Mutational analysis of an antibody Fv against ribonuclease P protein component 2

The target was ribonuclease P protein component 2 from Candidatus Altarchaeota, a subunit of the enzyme that processes the 5′ ends of transfer RNAs. The binding site was a largely helical surface bordered by loops and a strand.

Target sequence: MPKPLLPTLREKNRYIAFEVISDSQFERNELVRGVWAGVLGFLGEQGAGRTSLWAMDWDGSKSTGILRVNRKSVEEVRAAMALIRSVNNKNTVFRVLGVSGTLKSLREKFLNI

Starting Fv sequence: VH: QVQLQESGPGLVKPSETLSLTCTVSGFSISFHFWHWVRQAPGKGLEWLGVILGDEEAWYNTPFTSRLTISVDTSKNQFSLKLSSVTAADTAVYYCAREENGGIVHWGQGTLVTVSS VL: EIVLTQSPDFQSVTPKEKVTITCRASQSVGSSLHWYQQKPDQSPKLLIKHASTLQSGIPSRFSGSGSGTDFTLTINSLEAEDAATYYCQQGKYTTETFGQGTKLEIK

Folding the sequences together gives this model.
């Protein structure tokens, strides 16, 4: 069971559940590179640095994952992900499944776990 | 315009820690993938690891217990520490920056010799 | 661990001829395979990324092909300056790897 986060972490963070739609299967590191490149390309270096973006989980069998971002960056990161069209030169779409302030709620509502 | 420069001692004694720093200009160290690669004399390239800004590092399997890659954002530098070195760690060490999946920007390399 | 095996280890070639170097991965790397050139006492230089995409500034005589486990670097009309050691590298997995290298010499 995960321990409660410190109050400042809960106030600052949001979690984005997403799925990857592609004819290719990807390892976590490939998706991390794809998401980071998309965020950097959309927001520039200063904007990307403000997101506190972190890749939490990746489930290769379901092609779903979890990102952590600060609460002020949620809409910018969602926009950046929507603009991604390739990972490692393979056609790829990122679909946001939902956003939550806690991992528990995110997993229950959007990842069926 | 992007320049990477390795620095550190060229001679390290066996069992000690090899420590190198890569100074980066032309790009902010944050939010990019930064690699260390080495090449023993007369041998091929060996990938050591990569760090994504100051967030997450991934290491080549044989090195996971001895290798640390870290970032100093205030100096725009990233570093390599390799503990418990032996003569087998004698190599030219390169720092490098990834761009669109390929490793495009390379430092000039620095030879580190492990010897008594 | 993904092992990349290049063939041949060494090749002596005549200028203006076509040269083919192969790289075989021990398991699929998709198209996450890159080719580098290294001349003596120099840093490596990226030639081909993602199996077949020519890096900016690289002459068009270089090309790459393949996917999955079998990859080829081709130099269609060898120049004397192409004498170098060539490496493939995979970036699909967290632990990245290089092939052992292929040395090309002129003659």
């Amino acid at each position: 069971m995960p321990k409660p986060l410190l109050p400042t972490l809960r106030e600052k963070n949001r979690y984005i559940a997403f799925e990857v739609i592609s004819d290719s299967q990807f390892e976590r590191n490939e998706l991390v590179r794809g998401v980071w490149a998309g965020v950097l390309g959309f927001l520039g270096e200063q904007g990307a640095g403000r997101t506190s973006l972190w890749a939490m989980d990746w489930d290769g069998s379901k092609s779903t994952g979890i990102l952590r971002v600060n609460r002020k960056s949620v809409e910018e990161v969602r926009a950046a992900m929507a603009l991604i069209r390739s990972v490692n030169n393979k056609n790829t779409v990122f679909r946001v499944l939902g956003v939550s302030g806690t991992l528990k709620s995110l997993r229950e509502k959007f990842l069926n776990i | 315009q992007v320049q990477l420069q390795e620095s550190g001692p060229g001679l390290v004694k066996p069992s000690e820690t090899l420590s190198l720093t890569c100074t980066v200009s032309g790009f902010s160290i944050s939010f990019h993938f930064w690699h260390w690669v080495r090449q023993a004399p007369g041998k091929g390239l060996e990938w050591l690891g990569v760090i994504l800004g100051d967030e997450e590092a991934w290491y080549n399997t044989p090195f996971t217990s001895r290798l640390t890659i870290s970032v100093d954002t205030s100096k725009n530098q990233f570093s390599l520490k390799l503990s418990s070195v032996t003569a087998a760690d004698t190599a030219v060490y390169y720092c490098a920056r990834e761009e669109n999946g390929g490793i495009v920007h390379w430092g000039q390399g620095t030879l580190v010799t492990v010897s008594s | 661990e993904i092992v990349l095996t290049q063939s041949p280890d060494f090749q002596s070639v005549t200028p203006k001829e076509k040269v083919t170097i192969t790289c075989r991965a021990s398991q699929s790397v998709g198209s996450s395979l890159h080719w580098y050139q290294q001349k003596p006492d120099q840093s490596p230089k990226l030639l081909i990324k993602h199996a077949s995409t020519l890096q900016s500034g690289i002459p068009s005589r270089f090309s790459g092909s393949g996917s999955g486990t079998d990859f080829t670097l081709t130099i269609n009309s060898l120049e004397a300056e192409d004498a170098a050691t060539y490496y493939c590298q995979q970036g699909k997995y967290t632990t990245e790897t290089f092939g052992q290298g292929t040395k090309l010499e002129i003659k």

Residues were numbered sequentially along each chain, without an antibody numbering scheme. The site included the polar target residues R28, N29, E30, R33 and E45, the hydrophobic residues V32, W36, L40, A48, L53 and W54, and a loop carrying N88, N89 and K90. All structures and binding outcomes described here came from computation, and none was measured. Each mutant was built on and compared with the parent sequence, meaning the best design up to that point.

(1) The first mutant was heavy-chain F31->V/E55->V. F31, in CDR-H1, had rested against target W36, V39, L40, A48 and L53, and E55, in CDR-H2, against target W54. The mutant was classified as affinity-enhancing in the prediction and became the parent sequence. V31 contacted target W36, L40, E45 and A48, while V55 remained on target W54. Heavy-chain S28 gained packing against target E45, although heavy-chain E56 left target W54 and light-chain Y93 lost a backbone hydrogen bond to target N29. Compact nonpolar side chains plausibly suited this hydrophobic patch, but the comparison did not separate the two mutations.

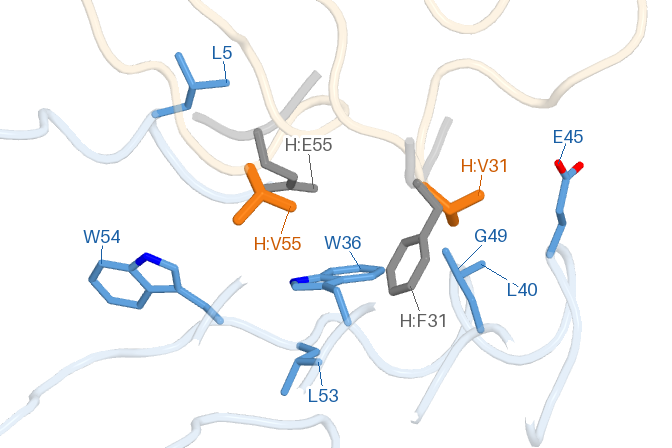
Heavy-chain F31->V/E55->V near target W36, L40, E45 and W54, with old side chains in gray, new ones in orange and target residues in blue. Each close-up shows one of several predicted models, with close polar atoms joined by dashes; some don't hold up in repeat predictions, and the text doesn't count them.

(2) In heavy-chain G53->L/light-chain S31->Q, the replaced CDR-H2 glycine had made no stable target contact, and the CDR-L1 serine had hydrogen-bonded to the backbone of target N88. Benchmarked against the parent sequence, the mutant ranked far lower for predicted binding and was dropped. It could not be placed reliably on the target, and the loss could not be assigned to either mutation.

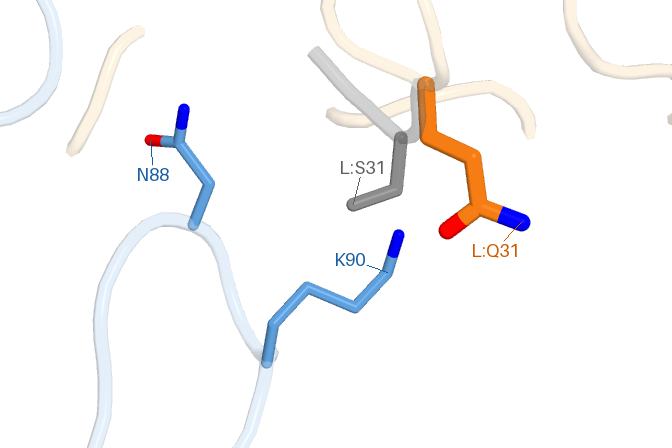
Light-chain S31->Q beside target N88 and K90.

(3) Heavy-chain G53->S changed the same noncontacting glycine on its own. Predicted binding worsened sharply, and the parent sequence was retained. The serine also made no lasting target contact, and light-chain K92 lost its packing against target E27, which hardly explained so large an effect. Since both mutants lacking G53 fared badly, CDR-H2 may have required a backbone conformation or tight space suited to glycine.

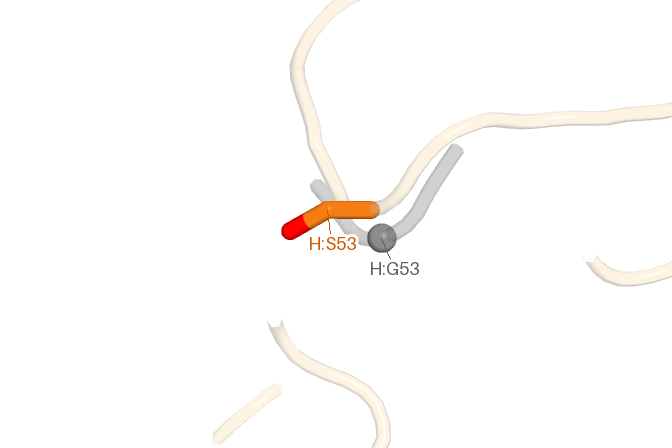
Heavy-chain G53->S, with no target residue near enough to be drawn.

(4) Light-chain S31->T/G91->L altered the serine bonded to the target N88 backbone and a CDR-L3 glycine whose own backbone hydrogen-bonded to target N29. Applied to the parent sequence, the pair yielded a looser predicted binder and was not kept. T31 only grazed target N88 and K90. L91 preserved the bond to target N29 and reached target R33, but N29 lost contacts with heavy-chain W58 and light-chain K92 while gaining one with light-chain Y93. Either the missing serine bond or crowding by leucine could have been responsible.

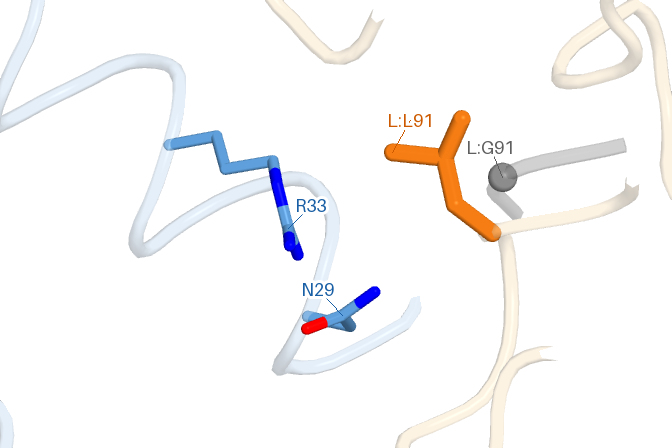
Light-chain G91->L beside target N29 and R33.

(5) Heavy-chain V31->F restored the starting residue where valine had touched target W36, L40, E45 and A48. The predicted outcome was a loss of affinity, so valine stayed. Phenylalanine formed a backbone hydrogen bond to target W36 and lay against target E45, while heavy-chain S28 lost both its backbone bond and its packing with E45. This reversion isolated a benefit of V31, perhaps because the smaller residue let CDR-H1 settle closer to the target.

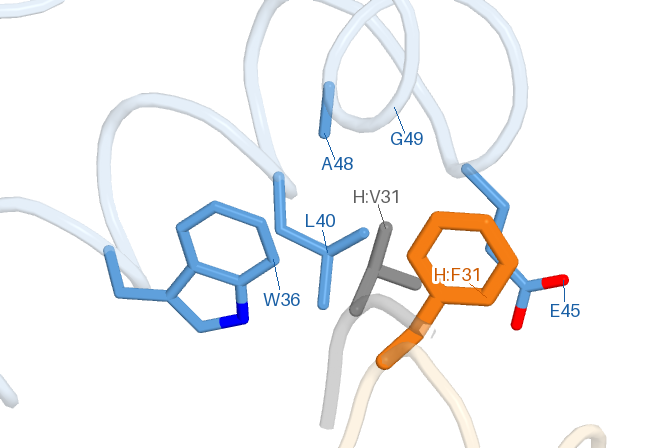
Heavy-chain V31->F among target W36, L40, E45 and A48.

(6) Heavy-chain V31->H placed an imidazole ring where valine had met target W36, L40, E45 and A48. It rendered the Fv far less potent in predicted binding and was discarded. No dependable model of the complex emerged. A larger, polar ring may have been a poor match for this mostly nonpolar surface.

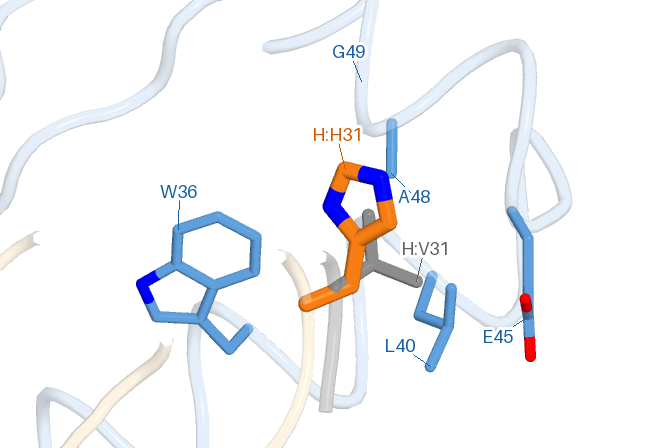
Heavy-chain V31->H among target W36, L40, E45 and A48.

(7) Light-chain S32->G removed a CDR-L1 hydroxyl that had hydrogen-bonded to target E30 and N88. The computed classification was strongly affinity-reducing, and serine was retained. Glycine held no steady contact, and across the interface heavy-chain V31 and W58 lost touch with target A48 and V32, respectively. The missing hydrogen bonds, possibly with added loop flexibility, were the likely cause.

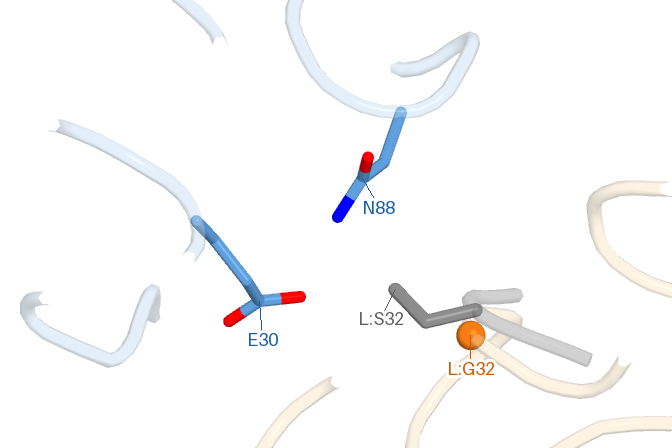
Light-chain S32->G beside target E30 and N88.

(8) Heavy-chain E98->V replaced a CDR-H3 glutamate that had lain along target R33 and formed a salt bridge with it. Compared with the parent sequence, the mutant ranked far lower for predicted binding and was set aside. Its bound position was uncertain, but valine could not supply a negative charge and probably left the arginine less well compensated.

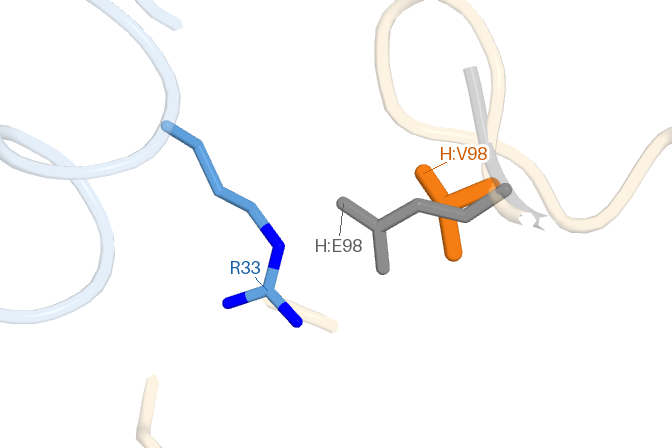
Heavy-chain E98->V beside target R33, with the mutant laid onto the pose of the parent sequence.

(9) Heavy-chain V31->M lengthened the side chain that had contacted target W36, L40, E45 and A48. Predicted binding worsened greatly, and the mutation was not adopted. The complex could not be modelled with confidence. Hydrophobicity alone thus seemed insufficient, and the position apparently preferred a short, branched shape. Size was not the whole explanation either, since the bulkier phenylalanine had cost less.

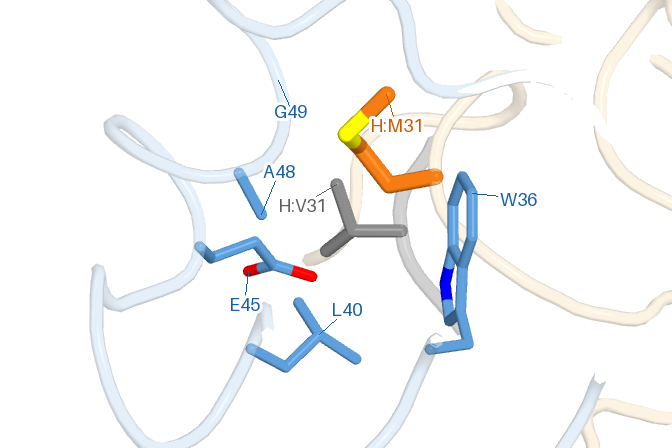
Heavy-chain V31->M among target W36, L40, E45 and A48.

(10) Heavy-chain H32->F exchanged a CDR-H1 histidine that had hydrogen-bonded to target E45. The mutation yielded a much looser predicted binder and was dropped. Phenylalanine lay against target L40 and E45 without that bond. Heavy-chain V31 and F33 gained contacts with target W36, but heavy-chain S28 lost its hold on target E45, and V31 left target L40. The added contacts apparently did not compensate for depriving the target carboxylate of polar partners.

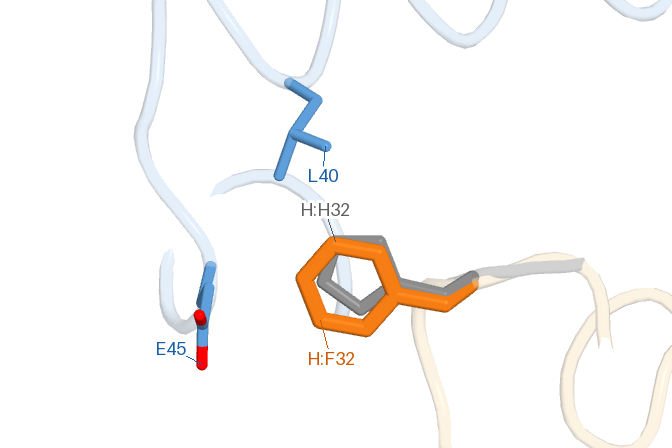
Heavy-chain H32->F beside target L40 and E45.

(11) Heavy-chain W58->Y/light-chain K92->S changed CDR-H2 and CDR-L3 together. W58 had rested on target N29 and V32. K92 had formed a salt bridge with target E30, hydrogen-bonded to target Q25 and N29, and packed against target E27 and E30. The predicted outcome was a large loss of affinity, and neither mutation was kept. No reliable bound structure was obtained. Removing the well-connected lysine was a plausible cause, although the smaller aromatic ring may also have contributed.

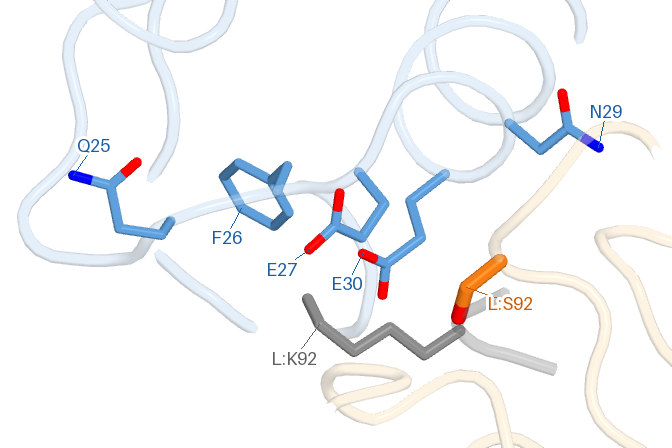
Light-chain K92->S near target Q25, E27, N29 and E30.

(12) Light-chain T94->D replaced a CDR-L3 threonine that had only brushed target N29. It rendered the Fv more potent in predicted binding and was carried into the parent sequence. Aspartate formed a hydrogen bond to N29, with no other contact changed. Its carboxylate probably offered the asparagine amide a better acceptor, turning a marginal contact into a specific one.

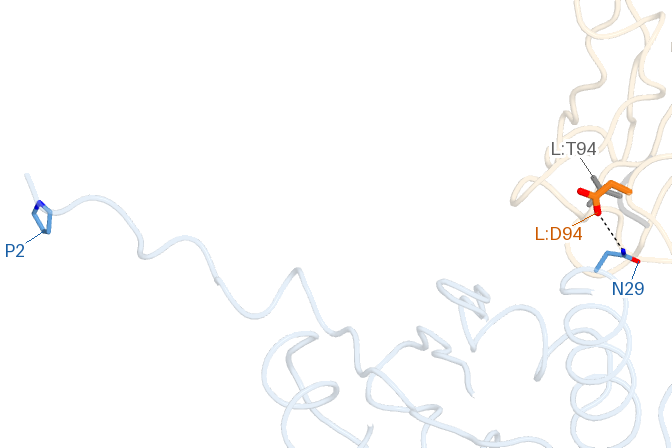
Light-chain T94->D beside target P2 and N29.

(13) Heavy-chain E98->D shortened, by one methylene, the glutamate that had packed and paired with target R33. The mutant was classified as strongly affinity-reducing in the prediction and was discarded. Aspartate kept the salt bridge but not the packing. Light-chain K92 and D94 lost their hydrogen bonds to target N29, although light-chain G91 gained one, and light-chain H50 left target N89. Taken with the valine result, this suggested that the position needed reach as well as charge.

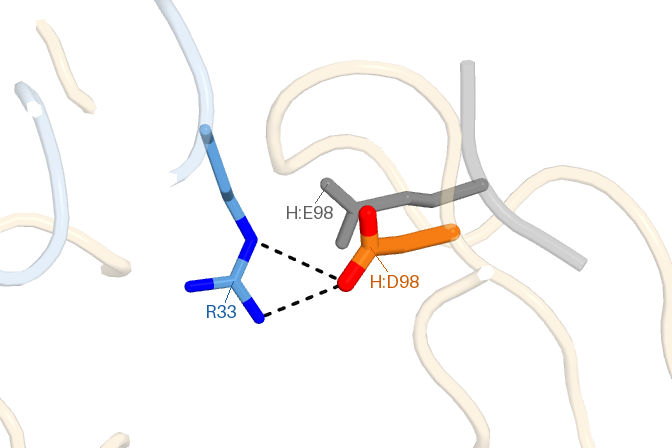
Heavy-chain E98->D beside target R33.

(14) Heavy-chain G101->L/light-chain E96->D altered a CDR-H3 glycine with no stable target contact and a CDR-L3 glutamate salt-bridged to target R33. Benchmarked against the parent sequence, the mutant ranked far lower for predicted binding and was not retained. Its placement on the target was unresolved. The shorter acid may have reached R33 poorly, or the leucine may have fitted badly.

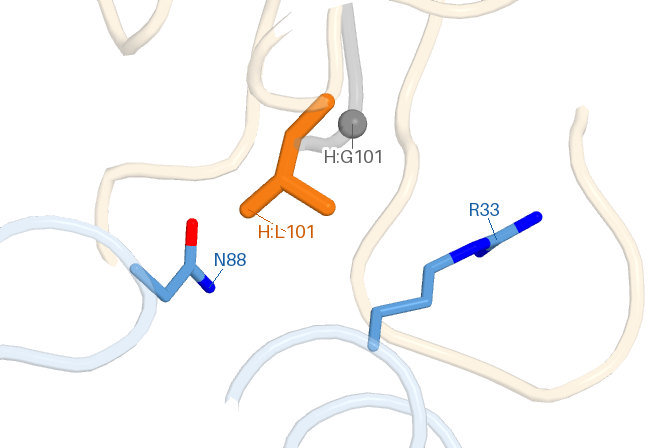
Heavy-chain G101->L near target R33 and N88.

(15) In heavy-chain V55->Y/light-chain D94->S, the replaced valine had touched target W54 and the aspartate had hydrogen-bonded to target N29. Predicted binding worsened, and the parent sequence stood. Y55 contacted target W36 instead of W54, while S94 scarcely reached N29. Serine thus resembled the earlier threonine, consistent with a benefit from the aspartate bond, though the tyrosine could have shared in the loss.

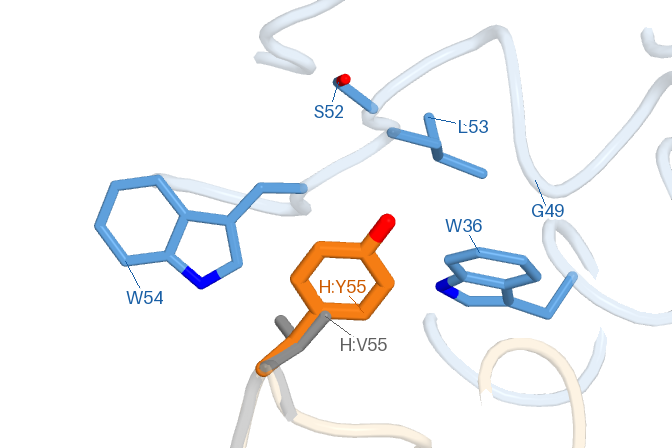
Heavy-chain V55->Y near target W36, L53 and W54.

(16) Heavy-chain G101->L changed the noncontacting CDR-H3 glycine alone. It yielded a much looser predicted binder and was dropped. Leucine found no stable partner on the target. Light-chain D94 gained a salt bridge to target R28 and light-chain G91 a backbone bond to target N29, but heavy-chain S28 lost its bond to target E45, and heavy-chain V31 lost target L40 and A48. Bulk without contacts of its own may have shifted the Fv on the site.

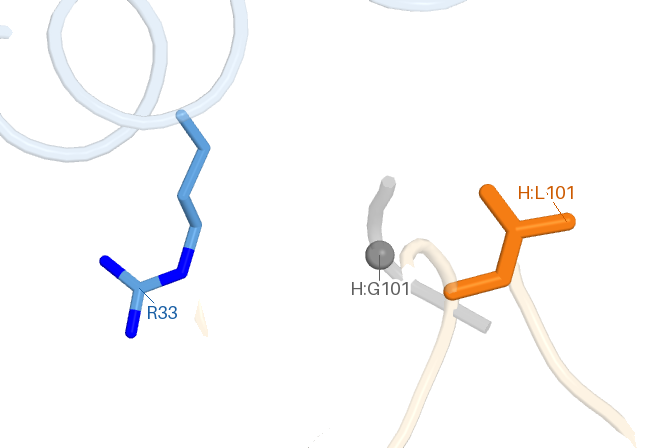
Heavy-chain G101->L beside target R33.

(17) Heavy-chain G101->Y placed a tyrosine at the same position, where glycine had lacked steady target contact. The predicted outcome was a gain of affinity, and the mutation was kept. Y101 hydrogen-bonded to the backbone of target E30, G34 and N88 and lay against target R33 and N88. Light-chain H50 gained a hydrogen bond to target N88, while light-chain S32 lost its bond to target E30. Unlike leucine, tyrosine probably repaid its bulk by offering a flat ring to the arginine and a hydroxyl to the target backbone.

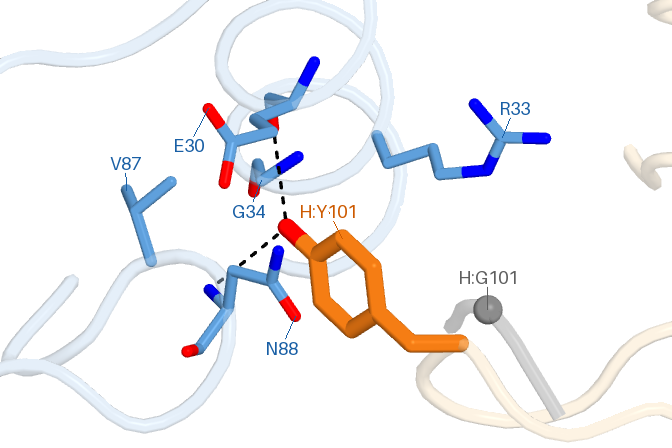
Heavy-chain G101->Y among target E30, R33, G34 and N88.

Mutant 17 was the best design overall, combining heavy-chain F31->V/E55->V/G101->Y with light-chain T94->D. It ranked far above the starting Fv for predicted binding, and its interface was modelled with confidence.

Final Fv sequence: VH: QVQLQESGPGLVKPSETLSLTCTVSGFSISVHFWHWVRQAPGKGLEWLGVILGDVEAWYNTPFTSRLTISVDTSKNQFSLKLSSVTAADTAVYYCAREENYGIVHWGQGTLVTVSS VL: EIVLTQSPDFQSVTPKEKVTITCRASQSVGSSLHWYQQKPDQSPKLLIKHASTLQSGIPSRFSGSGSGTDFTLTINSLEAEDAATYYCQQGKYDTETFGQGTKLEIK

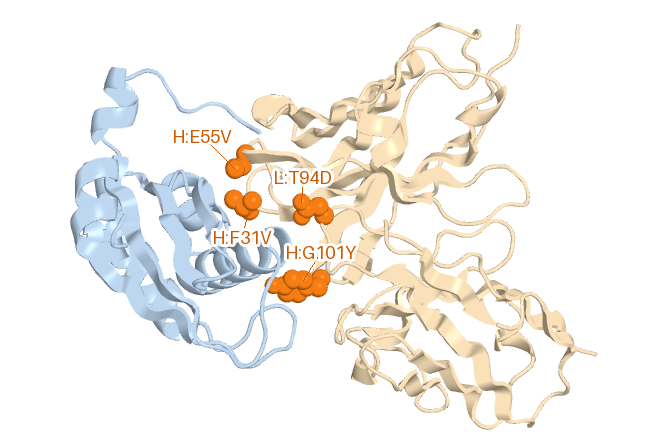
The whole final complex, with the target in pale blue, the Fv in pale orange and side chains differing from the start as orange spheres.

On the polar part of the site, the predictions favored surrounding target R33 with heavy-chain E98, light-chain E96 and the ring of heavy-chain Y101. They also favored an aspartate at light-chain 94 for target N29 and a serine hydroxyl at light-chain 32 for target N88. On the hydrophobic part, they favored a compact valine at heavy-chain 31 against target W36, L40 and A48, with a hydrogen-bonding histidine at heavy-chain 32 for target E45. Heavy-chain V55 and W58 supplied further packing, and light-chain K92 paired with target E30, but like E96 these were never mutated alone. The predictions disfavored shortening or neutralizing heavy-chain E98, enlarging heavy-chain V31, replacing heavy-chain G53, removing the target's hydrogen-bond partners, and adding aliphatic bulk at heavy-chain 101.